A protein surface built from helices poses a mixed chemical problem: nonpolar side chains lie among amides, hydroxyls and charges, and a binder has to cover the former without leaving the latter short of partners. Our example is FliT, the flagellar biosynthesis chaperone for FliD, from an unclassified Shewanella.

Target sequence: MTSQQSALAQVNQDVAATLAALANTPSEDVNSDDLVSKLQELSLQRQNILDVLLADETLTDVSFWQEQWQLTQTFSQGAIEARDHRQSLLHAGRQTTRHINMYQSIDDNR

Starting minibinder, 78 residues: HKKLSPDEILDAIIKRFKVRFDVLSYMSEIKANGLSEELRFFRSNPSDEEMREKLLKIAGGNPEVAEQMFRFIKALLR

Structure prediction before any mutation:
Amino acid sequence: MTSQQSALAQVNQDVAATLAALANTPSEDVNSDDLVSKLQELSLQRQNILDVLLADETLTDVSFWQEQWQLTQTFSQGAIEARDHRQSLLHAGRQTTRHINMYQSIDDNR
Amino acid sequence: HKKLSPDEILDAIIKRFKVRFDVLSYMSEIKANGLSEELRFFRSNPSDEEMREKLLKIAGGNPEVAEQMFRFIKALLR
């Protein structure tokens, strides 16, 4: 159980760092898409670790669970902010890409 | 359509965090408050359907939250 709690602490740090990196990376940067993929992997790892800990009847420490609850809310908000950041820049790029892709779809896919 | 875009992946990540937030909140309350009324019901060996209906009400009608709680309640009762 201690090793799962240590793994959770590490994944929590990695999620926070990835969200901070997303906030500081322009959406047209290829690294931004890689950071989204990394965040997905980390969020799944975190969920799997929490699943093990939630099923553990011996882990009843209220302050531990309150910390994880609060971190989850913080991560949710950080992911929303990362999406909003990407959507403002990606919307401008998507408009350009959609216009180009419509013409390319006619020419390239024939 | 077949491949999720990065923004669609982010939407899934956001939903995952929101669902997990609710599961952690409700499970913490069940454990911390000694919700003996709820735990007594679950320990009375109700059917899976009865458990899922009860948990759906606790989860405010969210079926993904209710299903995750169902799995954790079953694990805790073993």
């Amino acid at each position: 159980m201690t090793s799962q709690q240590s793994a959770l602490a590490q994944v929590n740090q990695d999620v926070a760092a990835t969200l901070a990196a997303l906030a500081n990376t322009p959406s047209e940067d290829v690294n931004s898409d890689d950071l989204v993929s990394k965040l997905q992997e980390l969020s799944l790892q975190r969920q799997n670790i929490l699943d093990v800990l939630l099923a553990d009847e011996t882990l009843t420490d209220v302050s531990f669970w309150q910390e994880q609850w609060q971190l989850t809310q913080t991560f949710s908000q950080g992911a929303i902010e990362a999406r909003d950041h990407r959507q403002s820049l990606l919307h401008a790029g998507r408009q350009t890409t959609r216009h180009i892709n419509m013409y390319q779809s006619i020419d390239d896919n024939r | 359509h077949k491949k999720l875009s990065p923004d669609e992946i982010l939407d899934a990540i956001i939903k995952r965090f929101k669902v997990r937030f609710d599961v952690l909140s409700y499970m913490s309350e069940i454990k911390a408050n000694g919700l003996s009324e709820e735990l007594r019901f679950f320990r009375s060996n109700p059917s899976d359907e009865e458990m899922r209906e009860k948990l759906l009400k606790i989860a405010g009608g969210n079926p993904e939250v209710a299903e995750q709680m169902f799995r954790f309640i079953k694990a805790l009762l073993r």

All structures here, and all verdicts on whether binding rises, falls or holds, are computed rather than measured. Each mutant is made from the best design so far, called the baseline, and compared with it. At the start, binder helix 1 makes most of the contacts, while helix 4 meets the target between D51 and E57.

We begin with R20A in helix 1, which is predicted to bind worse than the baseline. Binder R20 lies against target Q47, L50 and T72 and forms a salt bridge with target D51. Alanine only grazes Q47 and T72, and binder R16 also loses its contact with Q47. Arginine supplies both a long chain for packing and a charged tip, and removing the two together probably explains the loss.

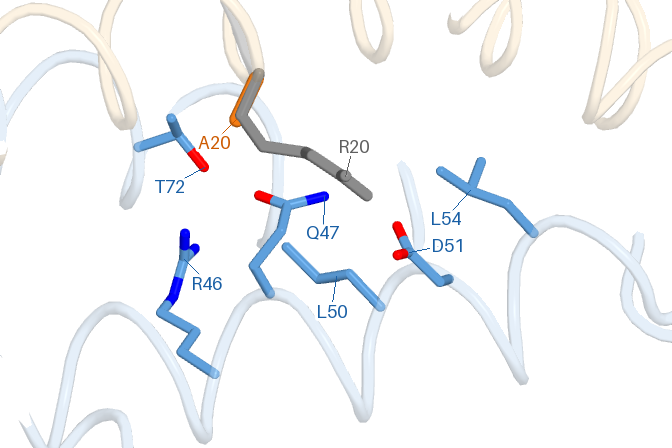
R20A near target Q47, L50, D51 and T72, with the old side chain gray, the new one orange and target residues blue. In every panel, a dashed line is a polar contact in that particular model; the description keeps to bonds found in a majority of the models.

Introduced together, R16F, F21H and L24Q produce a large loss in predicted binding. In the baseline, binder R16 hydrogen-bonds to target S43, binder F21 rests on target W69, T72 and Q73, and binder L24 nestles among target L54, W65, Q68 and W69. The mutant cannot be placed reliably on the target. A polar amide between tryptophans is a plausible liability, but the three replacements cannot be judged separately.

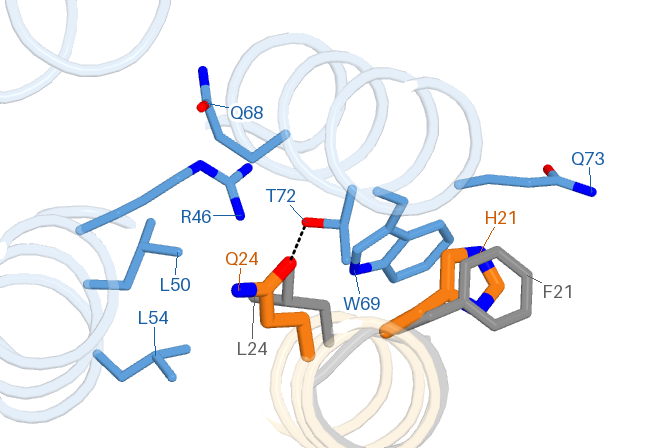
L24Q and F21H, with target L54, Q68, W69, T72 and Q73.

Our model suggests that R16Q, F17D and K31W severely hinder recognition of the target. Binder F17 normally covers target S43, T72, F75, S76 and A79, while binder K31 donates a hydrogen bond to the backbone of target L54. No dependable bound arrangement emerges. Burying aspartate in place of an aromatic ring is likely costly, although the other replacements may contribute.

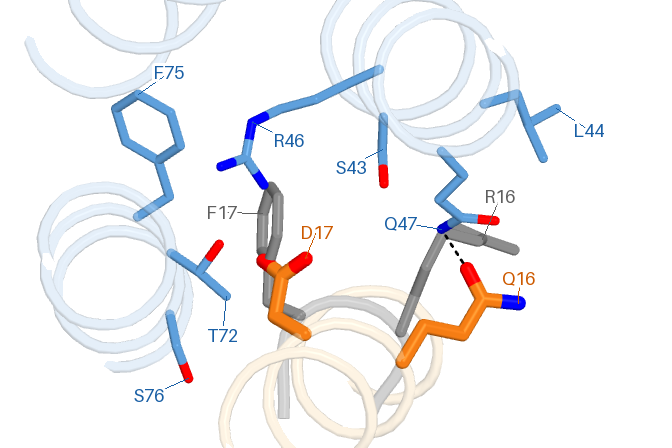
F17D and R16Q beside target S43, L44, Q47, F75 and S76.

The mutant carrying P6Y, I9E and I14Y is predicted to be a far worse binder than the baseline. Binder Y6 trades target D33 for S32, V36 and R86. Binder E9 keeps target V36 but loses Q40, and binder Y14 meets target S76 and I80, giving up A79 and R83. Two bulky rings and a new charge may suit this end of helix 1 less well than compact nonpolar groups.

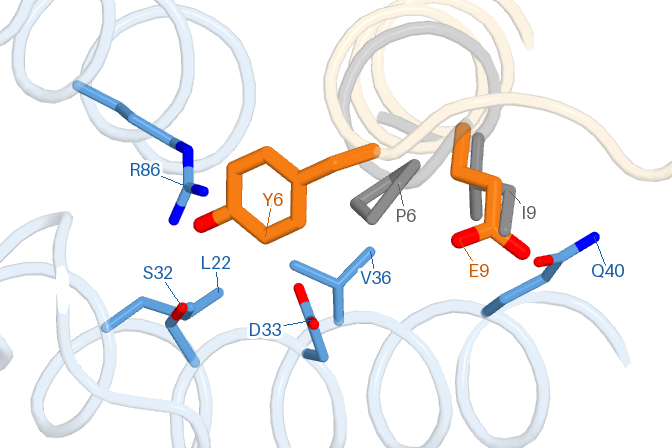
P6Y and I9E near target S32, D33, V36, Q40 and R86.

Placed in the baseline, R20I produces a large computed loss in binding. Isoleucine merely brushes target R46, Q47, L50 and T72, and the salt bridge to target D51 disappears. A short, branched hydrocarbon apparently replaces neither the reach nor the charge of arginine.

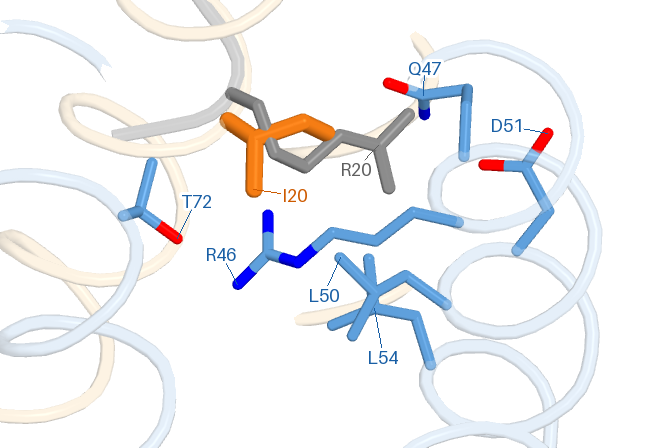
R20I among target R46, Q47, L50, D51 and T72.

In helix 4, modelling suggests that F72R, A75V and L76F greatly impair recognition. Before the change, binder F72 lies on target D51 and L54, binder A75 on target A55, and binder L76 on target E57. Afterwards the complex is too uncertain to read. This smaller patch seems to matter, whether through its contacts or through the binder's fold.

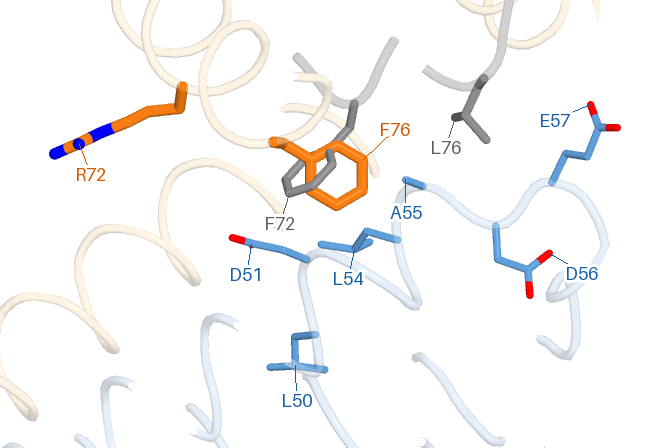
L76F and F72R, laid onto the earlier design's pose, with target D51, L54, A55 and E57.

The L10K mutant is expected to bind far more weakly than the baseline. Binder L10 sits between target V36, A82 and R83, and with lysine there the model finds no convincing way to dock. This single replacement isolates the position. The likely trouble is a positive charge pushed into a largely nonpolar niche next to an arginine.

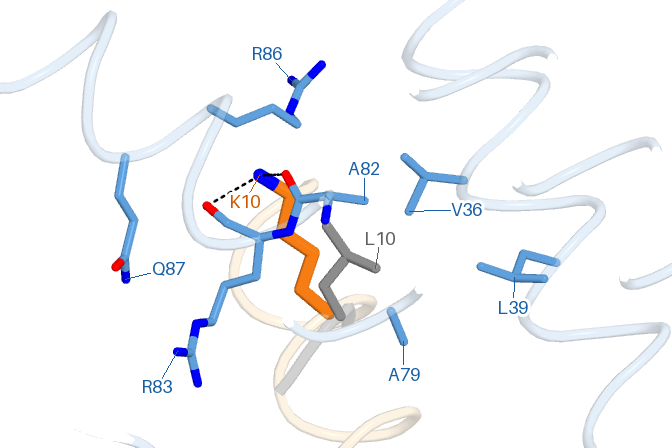
L10K facing target V36, L39, A82 and R83.

Combining I9T, L10I and A75H produces a loss in predicted binding. Binder T9 still contacts target V36 and Q40. Binder I10 keeps target V36 and R83 but no longer reaches A82, and binder H75 only skims target A55, where alanine was seated. Looser packing is a reasonable explanation, though no one replacement can be blamed.

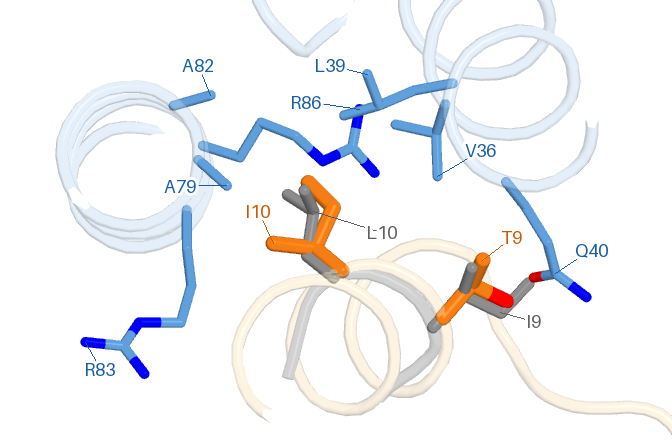
L10I and I9T, with target V36, Q40, A82 and R83.

Our model suggests that F21K enhances recognition of the target. Lysine lies against target W69, T72 and Q73, just as phenylalanine does. Elsewhere, hydrogen bonds appear from binder R16 to target Q40 and from binder R20 to target Q47, while binder A75 leaves target A55. Lysine's methylene chain may preserve the packing while its amine suits the polar surroundings. This mutant becomes the baseline.

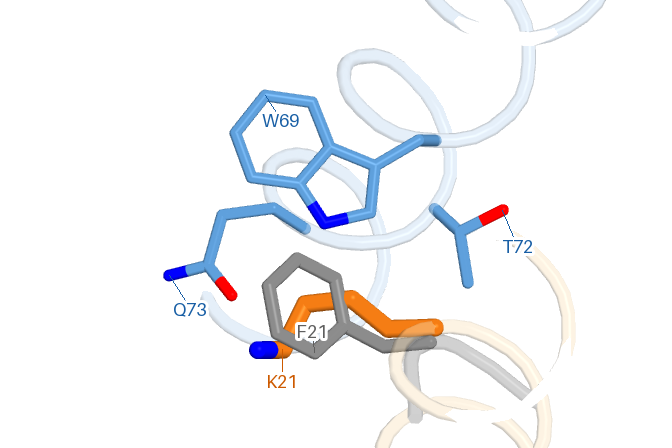
F21K against target W69, T72 and Q73.

With F17I, R20Q and F72K, the design is a far worse predicted binder. Binder I17 retains target T72 and S76 but loses S43 and F75. Binder Q20 scarcely reaches its neighbours and has no salt bridge to target D51, which pairs with binder K72 instead. Binder R16 and L24 also lose packing on target S43 and L50, respectively. The substitute ion pair appears unable to offset so much lost contact.

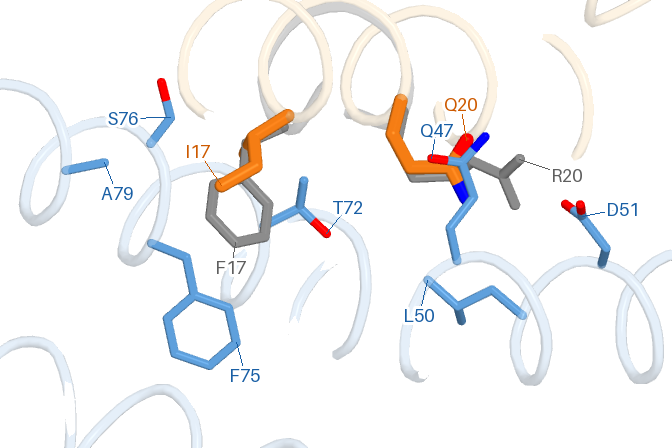
R20Q and F17I near target Q47, D51, T72, F75 and S76.

Introduced into the baseline, D11Q, S28T and R71P produce a computed gain in binding. At binder position 11, a salt bridge to target R83 becomes a hydrogen bond. Binder T28 rests on target W65, as serine does, but carries an extra methyl group. Binder P71 has no lasting target contact, whereas arginine grazes target D51, and binder A75 regains target A55. These contacts do not single out a cause, and all three replacements are carried forward.

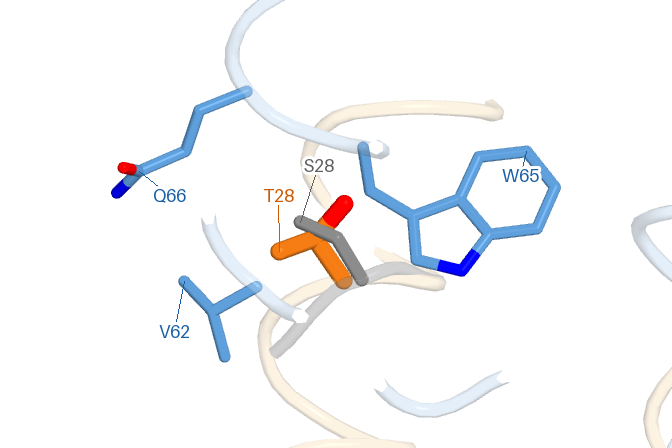
S28T beside target V62, W65 and Q66.

According to the model, I9L leaves recognition about the same. Both isomers contact target V36 and Q40, which suggests that the exact branching matters little here. The baseline keeps isoleucine.

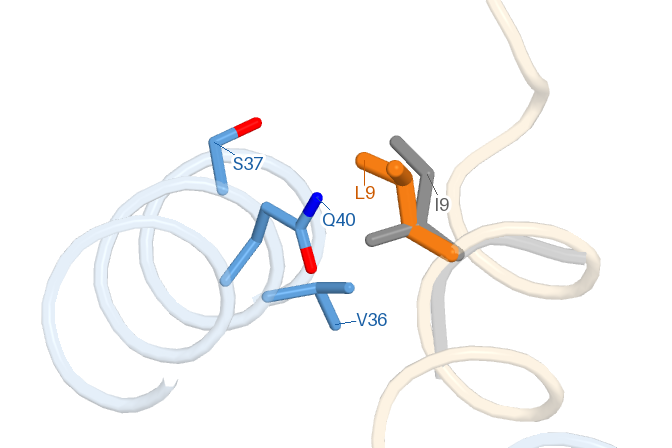
I9L next to target V36, S37 and Q40.

The mutant with I14K, A75K and R78Y is predicted to bind far worse than the baseline. Binder I14 normally lies on target A79, I80 and R83, and binder R78, in the terminal loop, forms a salt bridge with target E57. The mutant has no trustworthy placement. Adding charge to a nonpolar contact and removing an ion pair are both plausible causes.

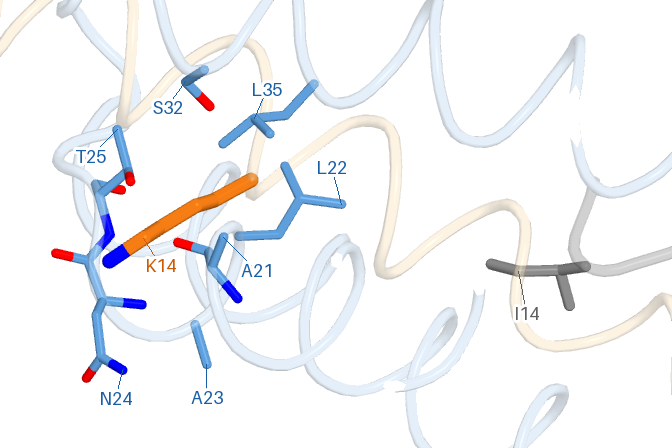
I14K, laid onto the earlier design's pose, with target A21, L22, S32 and L35.

On its own, R20L produces a loss in modelled binding. Leucine keeps the packing on target Q47, L50 and T72 but cannot pair with D51. Binder R16 loses its hydrogen bond to target Q40 and its packing on S43 and Q47, although binder Q68 gains a hydrogen bond to target Q47. Every replacement tried at position 20 removes the charge, so the salt bridge is probably part of arginine's value.

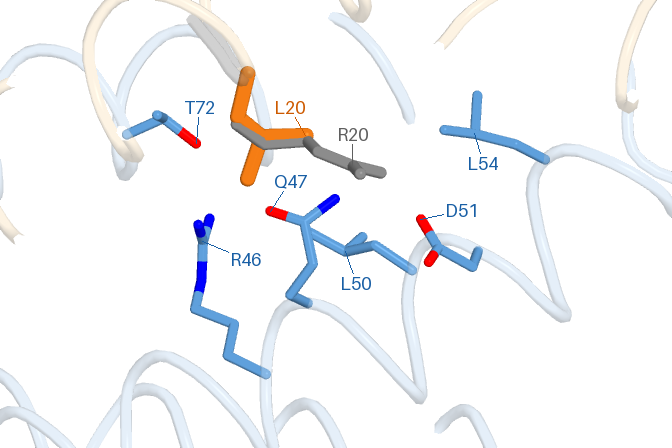
R20L surrounded by target Q47, L50, D51 and T72.

Our model suggests that K31P strongly hinders recognition. In the baseline, binder K31 hydrogen-bonds to the backbone of target L54, D56 and L59 and leans on target L54 and W65. The mutant yields no reliable complex. Proline cannot donate these bonds and may also distort helix 1.

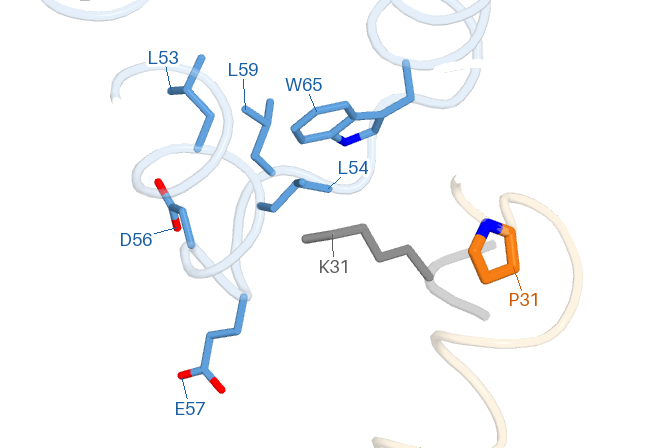
K31P, laid onto the earlier design's pose, near target L54, D56, L59 and W65.

The F72I mutant is predicted to be a better binder than the baseline. Isoleucine keeps helix 4 against target D51 and L54 but gives up A55. Binder R16 loses its hydrogen bond to target Q40, and binder K21 and A75 lose contact with target T72 and A55, respectively. These losses do not explain the gain. The replacement is kept.

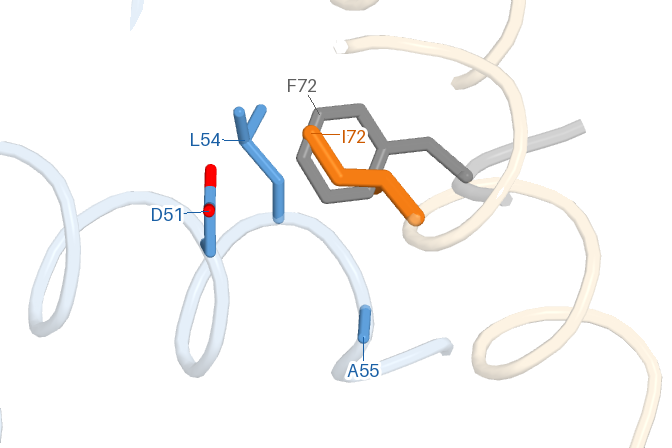
F72I against target D51, L54 and A55.

The best design overall therefore carries D11Q, F21K, S28T, R71P and F72I. It is predicted to bind far better than the start, and its interface is modelled with confidence.

Final sequence: HKKLSPDEILQAIIKRFKVRKDVLSYMTEIKANGLSEELRFFRSNPSDEEMREKLLKIAGGNPEVAEQMFPIIKALLR

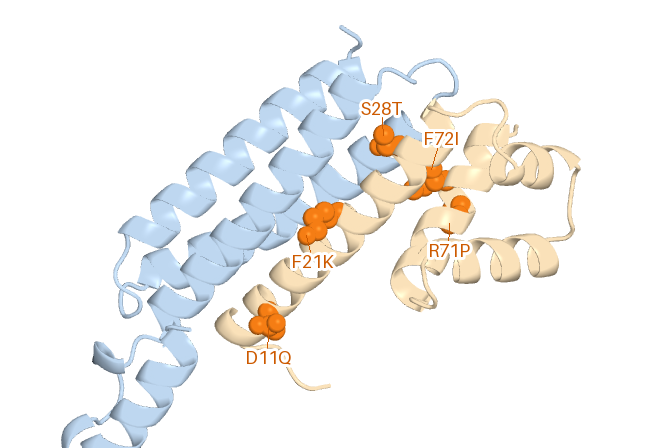
The whole final complex, with the target pale blue, the binder pale orange and side chains that differ from the start as orange spheres.

Against FliT, the predictions favor a binder helix with a nonpolar stripe of L10, I13, I14, F17 and L24, running from target V36 to target W65 and W69. Of these, only L10 is tested alone, and I13 is implicated by its contacts only. Binder position 9 accepts isoleucine or leucine. Long basic side chains complete the interface: binder R16 at target S43, binder R20 at target D51, and binder K31 at the target backbone around D56. Lysine is preferred to phenylalanine at binder position 21, where it finally hydrogen-bonds to target Q73. In helix 4, isoleucine is preferred to phenylalanine at position 72, while binder Q11, T28 and P71 are supported only as a set.

The predictions disfavor charge within the nonpolar stripe, uncharged residues at binder position 20, and proline at position 31.